The target is an acyl carrier protein from Pseudomonadota, or possibly one domain of it. The site on it combines several helices with the loops beside them and takes in both ends of the chain.

Target sequence: MEFKKTIKPFILGNYLFTEDAGALADDASLIRGGVVDSTGILELVEFLETTYGIRVEAAEMIPGNFDSIDMISAFMARKMAACVA

The binder is a nanobody (VHH), with this starting sequence: QVQLQESGGGLVQAGGSLRLSCAASGFTFSRFLHGWYRQAPGKEREFVAWIFVGGPLEYADSVKGRFTISRDNAKNTVYLQMNSLKPEDTAVYYCAAKDLAGSESIQYWGQGTQVTVSS

Here is the predicted structure of the unmutated complex.
């Protein structure tokens, strides 16, 4: 799955205001790095829901799912595996 | 009633191209994930391509760079443009639609269209 191709440009554009892929490492903490706050997480979840047509449950909105591009991509992969079976 | 109907399959020589179409009715087309799967004789059905609600595309590694999925929401139709076809692309191709946001697993399948690639 190539979720990073959609997710990384969104984060760069909406939170860092750049198109430079080198501005953010895929494993960098979005929260500790100050890239995204609690309001930003809600905007990110809304983006995923409208872009992919999924629903993110409140219990799924945890740092282990959303604190890096790598983690968000892994979350999307798990979400899709649960939906495809 | 829900219907997914594939068309555009046939016999083509290796290196050739085909365009598959999948006409959909009976559900809210633009709210579903749309995709293509294929099944070769004696093999399990495998993923080929998805197009997500908001536009992102996903491809199986075996078809990347050769196949392009697209859709036309006004015509309720999904397309698969297949270029640089190989004998290993020979299969029945199925279109599918899936509701990823619903609490129930809702997935619709077409009847399939045969694609045969000769050397």
């Amino acid at each position: 799955m190539e979720f990073k191709k959609t997710i990384k440009p969104f984060i760069l554009g909406n939170y860092l205001f750049t198109e430079d892929a080198g501005a953010l490492a895929d494993d960098a903490s979005l929260i500790r790095g100050g890239v995204v706050d609690s309001t930003g997480i809600l905007e990110l979840v809304e983006f995923l829901e409208t872009t992919y047509g999924i629903r993110v449950e409140a219990a799924e909105m945890i740092p282990g799912n959303f604190d890096s591009i790598d983690m968000i991509s892994a979350f999307m992969a798990r979400k899709m595996a649960a939906c495809v079976a | 009633q829900v219907q997914l109907q594939e068309s555009g399959g046939g016999l083509v020589q290796a290196g050739g191209s085909l365009r598959l179409s999948c006409a959909a009715s009976g559900f809210t087309f633009s709210r579903f994930l749309h995709g293509w799967y294929r099944q070769a004789p004696g093999k399990e059905r495998e993923f080929v391509a998805w197009i997500f609600v908001g536009g992102p595309l996903e491809y199986a590694d075996s078809v990347k760079g050769r196949f392009t999925i697209s859709r036309d929401n006004a015509k309720n139709t999904v397309y698969l443009q297949m270029n640089s076809l190989k004998p290993e692309d020979t299969a029945v191709y199925y279109c599918a639609a899936k509701d990823l946001a619903g609490s129930e697993s809702i997935q619709y399948w077409g009847q399939g269209t045969q694609v045969t690639v000769s050397s």

Numbering runs sequentially along each chain, without an antibody scheme. At the outset, the binder's CDR2 loop lies against target M1, E2, T51 to G53, M80 and V84, while CDR3 meets target G53, I54, M80, C83 and V84. Every structure and every verdict on binding here comes from computation, and none from measurement. Each trial is compared with the current lead, which is initially the starting design.

## Trial 1: G54A

Problem: What happens when G54A adds a methyl group to CDR2?

Solution: The variant ranks worse. Binder G54 makes a backbone hydrogen bond with target T51, and with alanine no reliable pose emerges. The loop may need glycine's small size or conformational freedom to approach so closely.

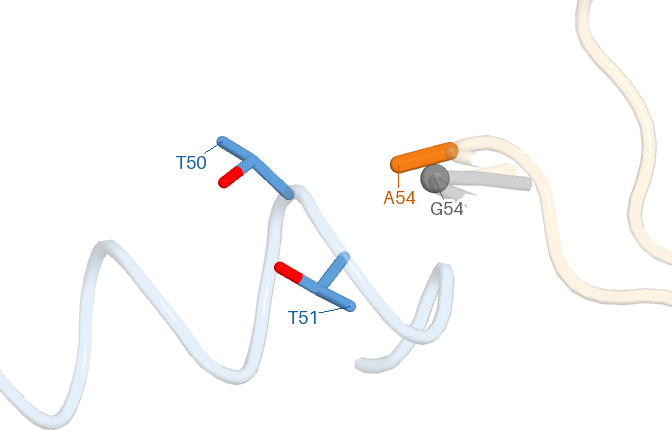
G54A is shown near target T50 and T51, with the old side chain in gray, the new one in orange and target residues in blue. Throughout, dashed lines are the polar contacts of just the one model drawn; the description keeps to bonds found in a majority of the models.

## Trial 2: F52G+L100Q

Problem: How does the design respond to F52G+L100Q, in CDR2 and CDR3?

Solution: It ranks worse. Binder F52 rests on target Y52 and M80, and binder L100 on target I54, M80 and C83, whereas the variant cannot be placed with confidence. Both substitutions remove hydrophobic surface, so either could be responsible.

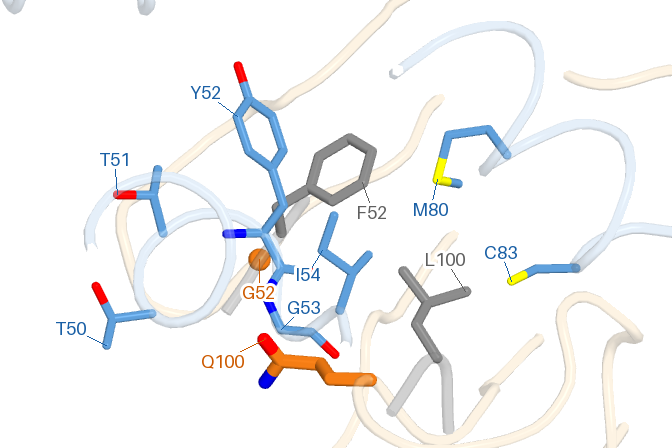
F52G+L100Q is laid onto the earlier pose, beside target Y52, I54, M80 and C83.

## Trial 3: K98I

Problem: K98I trades a charged CDR3 side chain for a branched, nonpolar one. Where does it rank?

Solution: Worse than the current lead. Binder K98 hydrogen-bonds to the backbone of target C83 and lies against C83 and V84, while the variant's position is uncertain. Isoleucine's side chain cannot donate a hydrogen bond, and in this design perhaps nothing compensates.

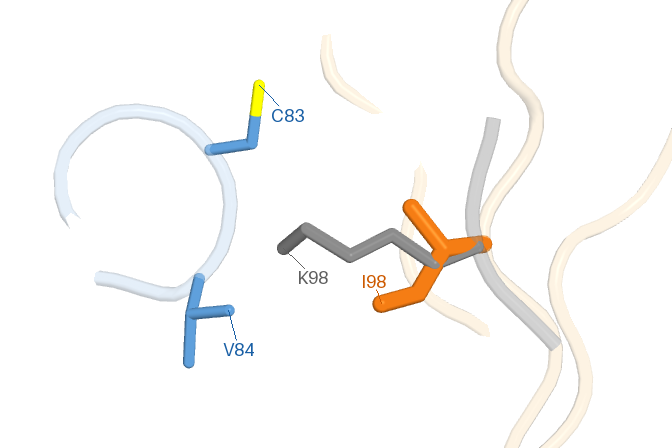
K98I is superimposed on the earlier pose, next to target C83 and V84.

## Trial 4: L33I+S105R

Problem: What comes of L33I+S105R, which reshapes a CDR1 side chain and lengthens one in CDR3?

Solution: The pair ranks better and becomes the current lead. Binder L33 only grazes target M80, and I33 lightly brushes Y52, G53, I54 and M80. Binder S105 has no lasting contact, but R105 reaches target C83, plausibly thanks to its length. Elsewhere, binder F52 gains packing with target F3, and binder L100 a backbone hydrogen bond with target R55. Neither substitution can be credited alone.

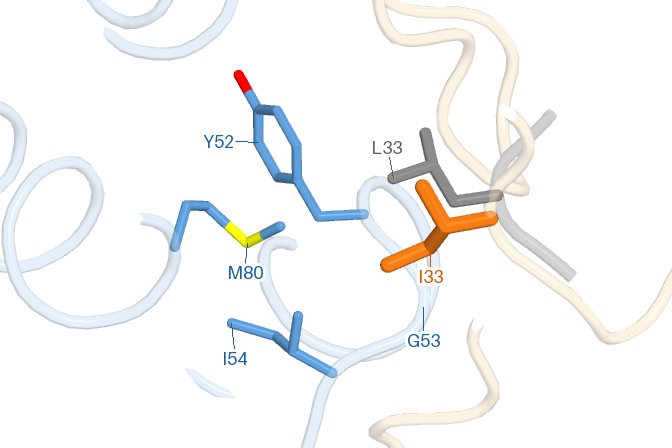
L33I is shown with target Y52, G53, I54 and M80.

## Trial 5: I33W+V53M

Problem: Suppose I33W+V53M enlarges side chains in CDR1 and CDR2. What follows?

Solution: The design ranks far worse. Binder I33 skims the target around Y52 and M80, and binder V53 sits against target Y52 and G53. The variant finds no dependable pose. Crowding is a reasonable guess, though either substitution might cause it.

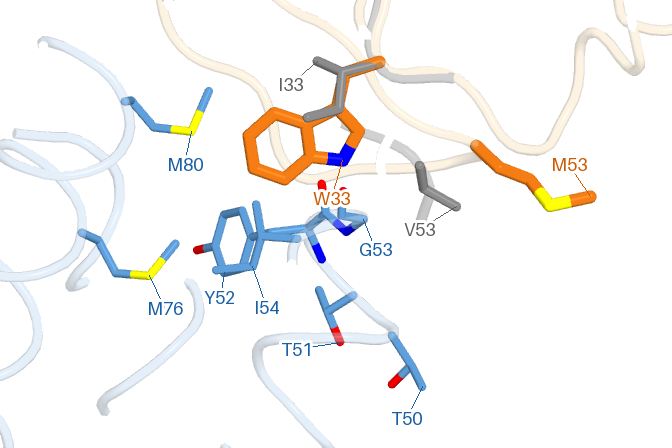
I33W+V53M is laid onto the earlier pose, near target Y52, G53, I54 and M80.

## Trial 6: Q107I

Problem: What does Q107I do by replacing a CDR3 amide with a hydrocarbon?

Solution: It ranks far worse. Binder Q107 makes only glancing contact with target C83, yet with isoleucine the complex is no longer modelled confidently. So light a contact does not explain so large a drop.

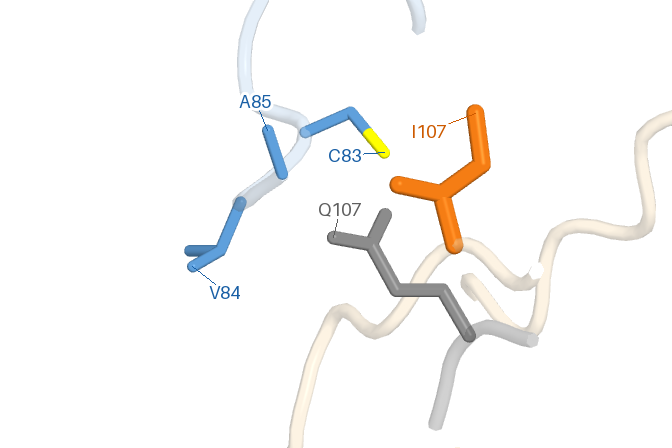
Q107I appears beside target C83, V84 and A85.

## Trial 7: I33M

Problem: How does I33M, with its flexible, unbranched side chain, fare in CDR1?

Solution: It ranks about the same, and I33 stays. In place of isoleucine's faint contacts, binder M33 settles against target C83, but the backbone hydrogen bond between binder L100 and target R55 disappears. The gain and the loss may cancel.

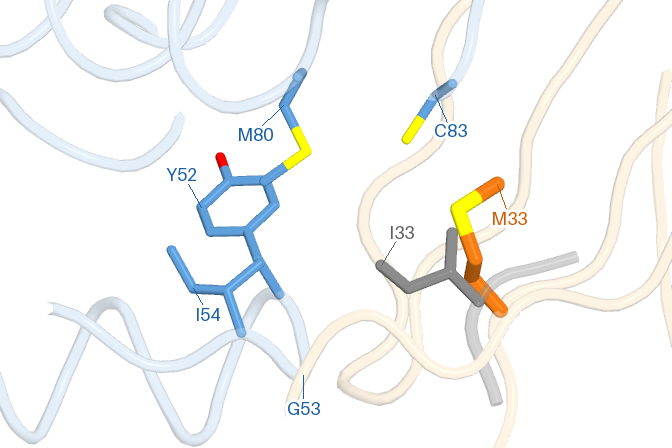
I33M is shown among target Y52, G53, I54, M80 and C83.

## Trial 8: F52L+R105K

Problem: F52L+R105K keeps one position hydrophobic and the other positive. How does it compare?

Solution: This pair ranks far worse. Binder F52 contacts target F3, Y52 and M80, and binder R105 contacts target C83, but the variant has no convincing placement. Leucine lacks the aromatic ring and lysine the flat guanidinium group, so shape may matter at either position.

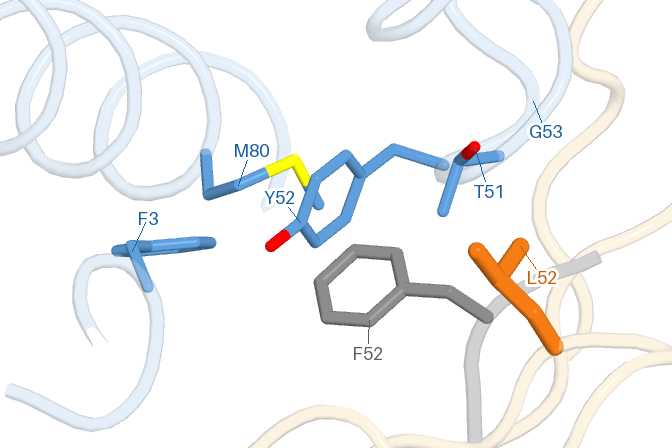
F52L is overlaid on the earlier pose, with target F3, Y52 and M80.

## Trial 9: F52S+A101L

Problem: And if F52S+A101L takes bulk from CDR2 while adding it to CDR3?

Solution: The result ranks far worse. In the current lead, binder F52 meets target F3, Y52 and M80, and binder A101 meets target I54. The variant's pose is unresolved. Small, polar serine seems a poor match for that hydrophobic cluster, although leucine's share is unknown.

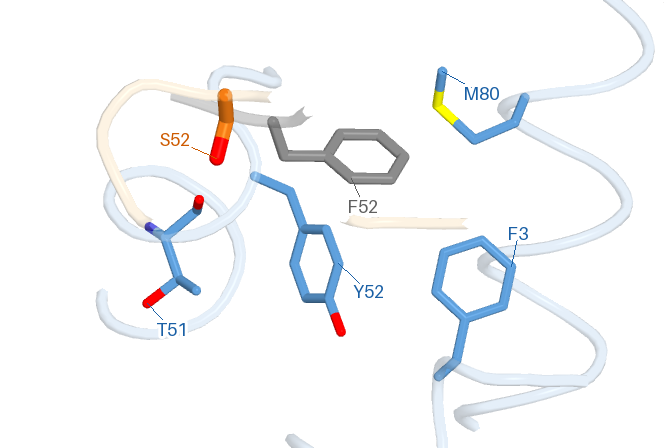
F52S is laid onto the earlier pose, near target F3, T51, Y52 and M80.

## Trial 10: Q107D

Problem: What about Q107D, which puts a short acidic side chain in CDR3?

Solution: Aspartate ranks far worse. Binder Q107 merely brushes target C83, yet this replacement too leaves no trustworthy pose. The contacts offer no explanation, though the cost of both a nonpolar and a charged substitute suggests that glutamine supports the loop's shape.

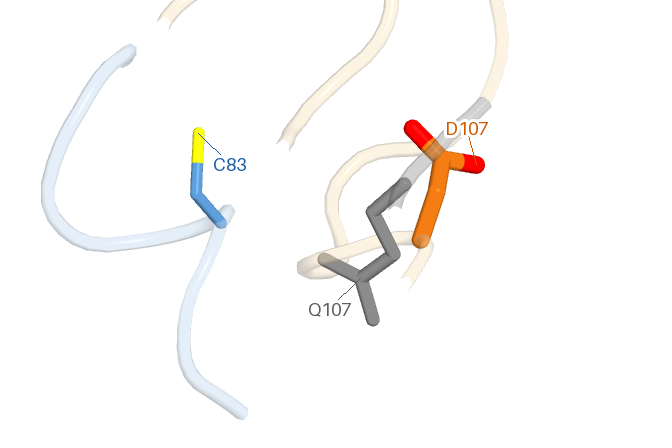
Q107D is shown next to target C83.

## Trial 11: D99N

Problem: D99N removes a negative charge from CDR3 at nearly constant size. What is the effect?

Solution: The ranking is essentially unchanged, so D99 remains. Neither residue holds a contact with the target, which may explain the indifference. Binder E58 loses its hydrogen bond to the backbone of target E2 without evident cost.

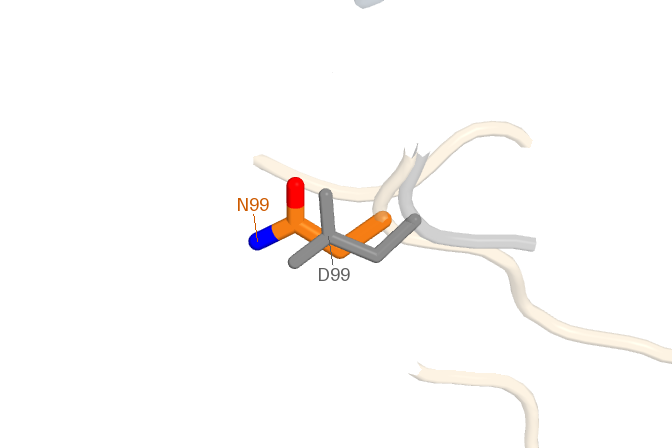
D99N is shown with no target residue close enough to draw.

## Trial 12: G54Y

Problem: How does G54Y, bringing an aromatic ring into CDR2, affect the design?

Solution: It ranks far worse. The backbone hydrogen bond from binder G54 to target T51 gives way to an uncertain pose. Since alanine also costs rank here, this spot probably leaves little room for a side chain or needs a bend that suits glycine.

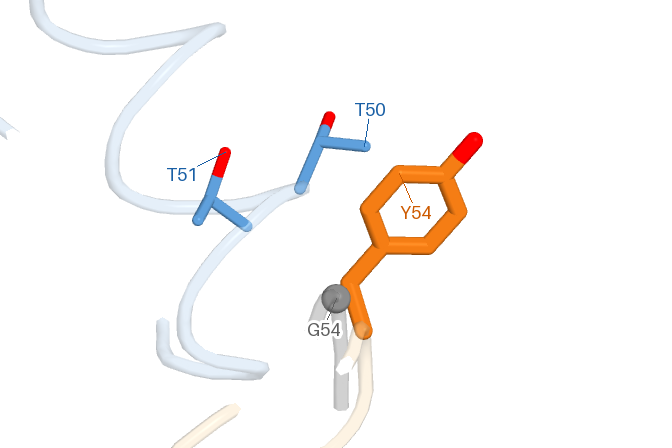
G54Y appears beside target T50 and T51.

## Trial 13: K98I

Problem: Where does K98I land when made in the current lead, which carries L33I+S105R?

Solution: It ranks far better and is carried forward. Binder K98's hydrogen bond to the backbone of target C83 is replaced by I98 packing against that residue. Binder Y37 gains contact with target A85 and binder E58 with target F3, while binder A101 loses its packing on target I54.

The same substitution ranks worse in trial 3, so its effect depends on L33I, S105R or both. Perhaps the contacts gained with that pair steady the interface enough to make lysine's hydrogen bond dispensable, letting isoleucine pair with the fairly nonpolar cysteine.

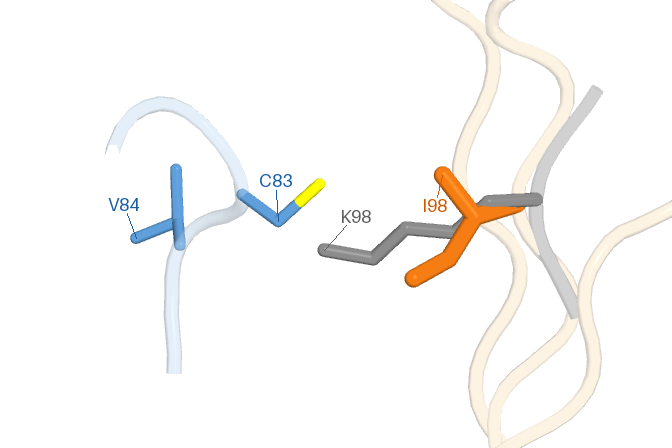
K98I is shown with target C83 and V84.

## Trial 14: L100G

Problem: What happens when L100G removes a CDR3 side chain?

Solution: The variant ranks worse. Glycine keeps the backbone hydrogen bond with target R55 but gives up leucine's packing on I54, M80 and C83. Binder Y37, W50 and I98 also lose contact with target A85, M1 and C83, respectively. Binder I33 now meets target M80, and binder A101 gains a backbone hydrogen bond with target G53 and packing on I54, but these apparently cannot replace leucine's hydrophobic bulk.

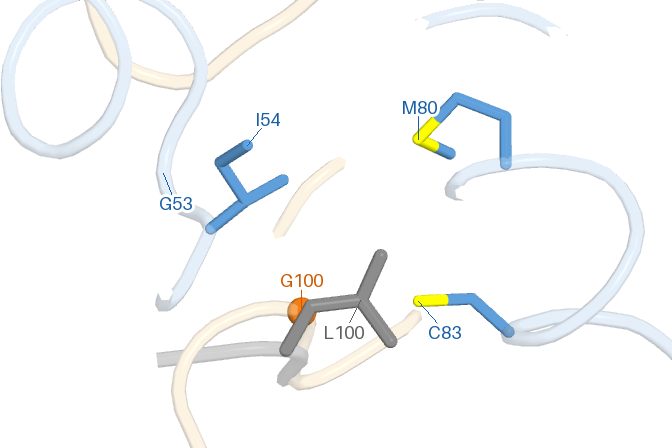
L100G is shown among target G53, I54, M80 and C83.

## Trial 15: A101M

Problem: One position along, how does the longer side chain of A101M fare?

Solution: Methionine ranks better and joins the current lead. Binder A101 only skims target G53, I54 and R55, whereas M101 packs against G53 and I54. A flexible, nonpolar chain probably fills space that a methyl group cannot reach.

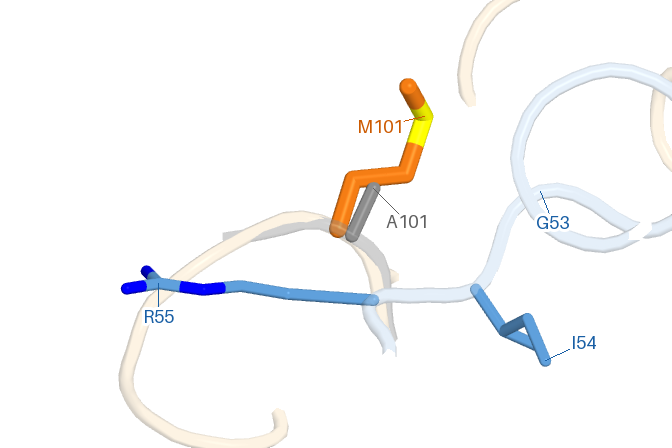
A101M appears beside target G53, I54 and R55.

## Trial 16: E58D

Problem: E58D keeps a CDR2 charge and shortens its side chain by one carbon. What results?

Solution: The design ranks far worse. Binder E58 lies along target M1, E2 and F3 and hydrogen-bonds to the backbone of the latter two. With aspartate, no secure pose is found. Its carboxylate probably falls short of those backbone amides.

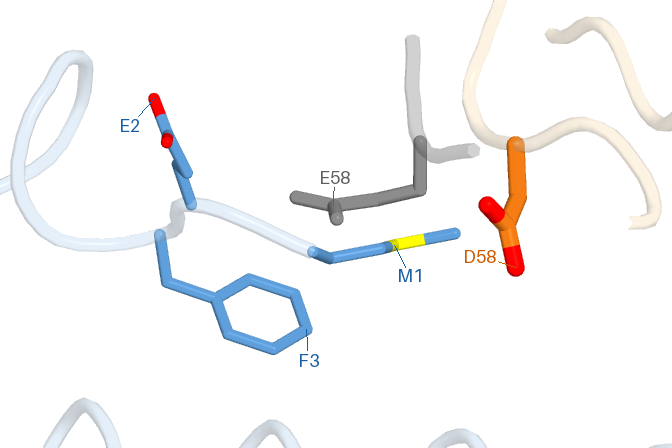
E58D is shown with target M1, E2 and F3.

## Trial 17: F52I

Problem: What does F52I do by exchanging a CDR2 ring for a branched chain?

Solution: Isoleucine ranks far worse. Binder F52 nestles among target F3, Y52 and M80, and the variant cannot be positioned reliably. Here position 52 changes alone, which suggests that hydrophobicity is insufficient and that a flat ring suits these two aromatics and the methionine.

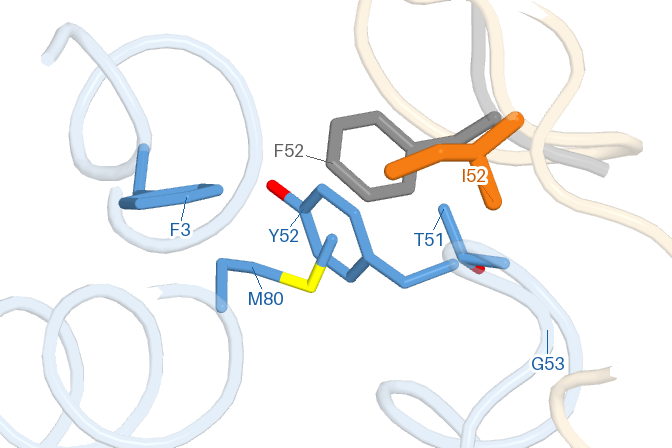
F52I is superimposed on the earlier pose, near target F3, Y52 and M80.

## Trial 18: W50A

Problem: How does the design respond when W50A swaps a CDR2 indole for a much smaller group?

Solution: It ranks far worse. Binder W50 spans target M1, M80, C83 and V84, while alanine keeps no consistent contact. In the binder's framework, Y37 loses its packing on target V84 and A85, and F47 its backbone hydrogen bond with V84. The broad ring seems to hold the target's C-terminal end in place for these neighbours.

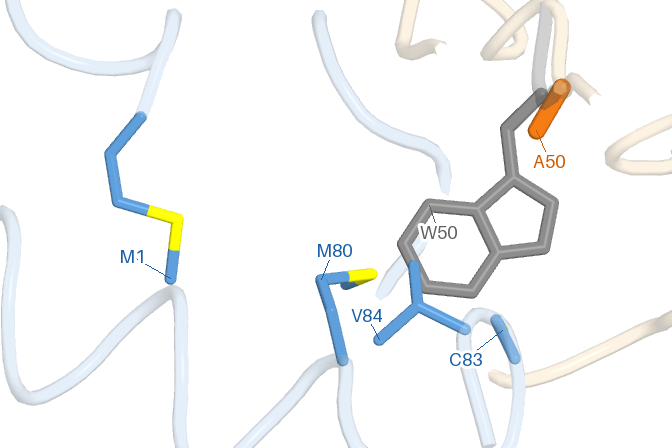
W50A is shown among target M1, M80, C83 and V84.

## The resulting design

The best design overall is the lead from trial 15, carrying L33I+K98I+A101M+S105R. It ranks far better than the start, and its interface is predicted with confidence.

Final sequence: QVQLQESGGGLVQAGGSLRLSCAASGFTFSRFIHGWYRQAPGKEREFVAWIFVGGPLEYADSVKGRFTISRDNAKNTVYLQMNSLKPEDTAVYYCAAIDLMGSERIQYWGQGTQVTVSS

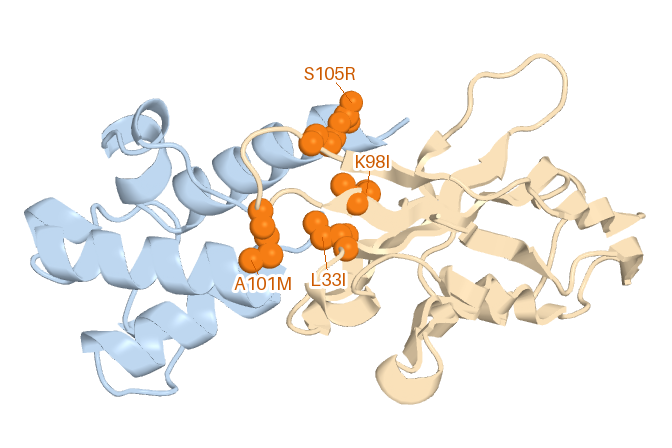
The whole final complex is shown with the target in pale blue, the binder in pale orange and the side chains that differ from the start as orange spheres.

What, then, does this target want? The predictions favor a hydrophobic face over target F3, Y52, I54, M80, C83 and V84. In the binder's CDR2, that means large aromatic rings at W50 and F52. In CDR3, it means nonpolar chains at I98, L100 and M101, with I98 favored only in the background containing I33 and R105.

Around that face, the predictions favor well-placed polar contacts, mostly to the target's backbone. Binder G54 pairs with target T51, binder L100 with target R55, and the full-length glutamate at binder 58 with target E2 and F3. Binder R105, Y37 and F47 hydrogen-bond to target A82, C83 and V84, respectively, and binder K64 forms a salt bridge with target E2, although no trial varies the framework residues.

On the binder, the predictions tolerate methionine at 33 and asparagine at 99. They argue against adding a side chain at 54, shrinking 50, 58 or 100, giving up the ring at 52, or replacing Q107 with isoleucine or aspartate, however slight its contact looks.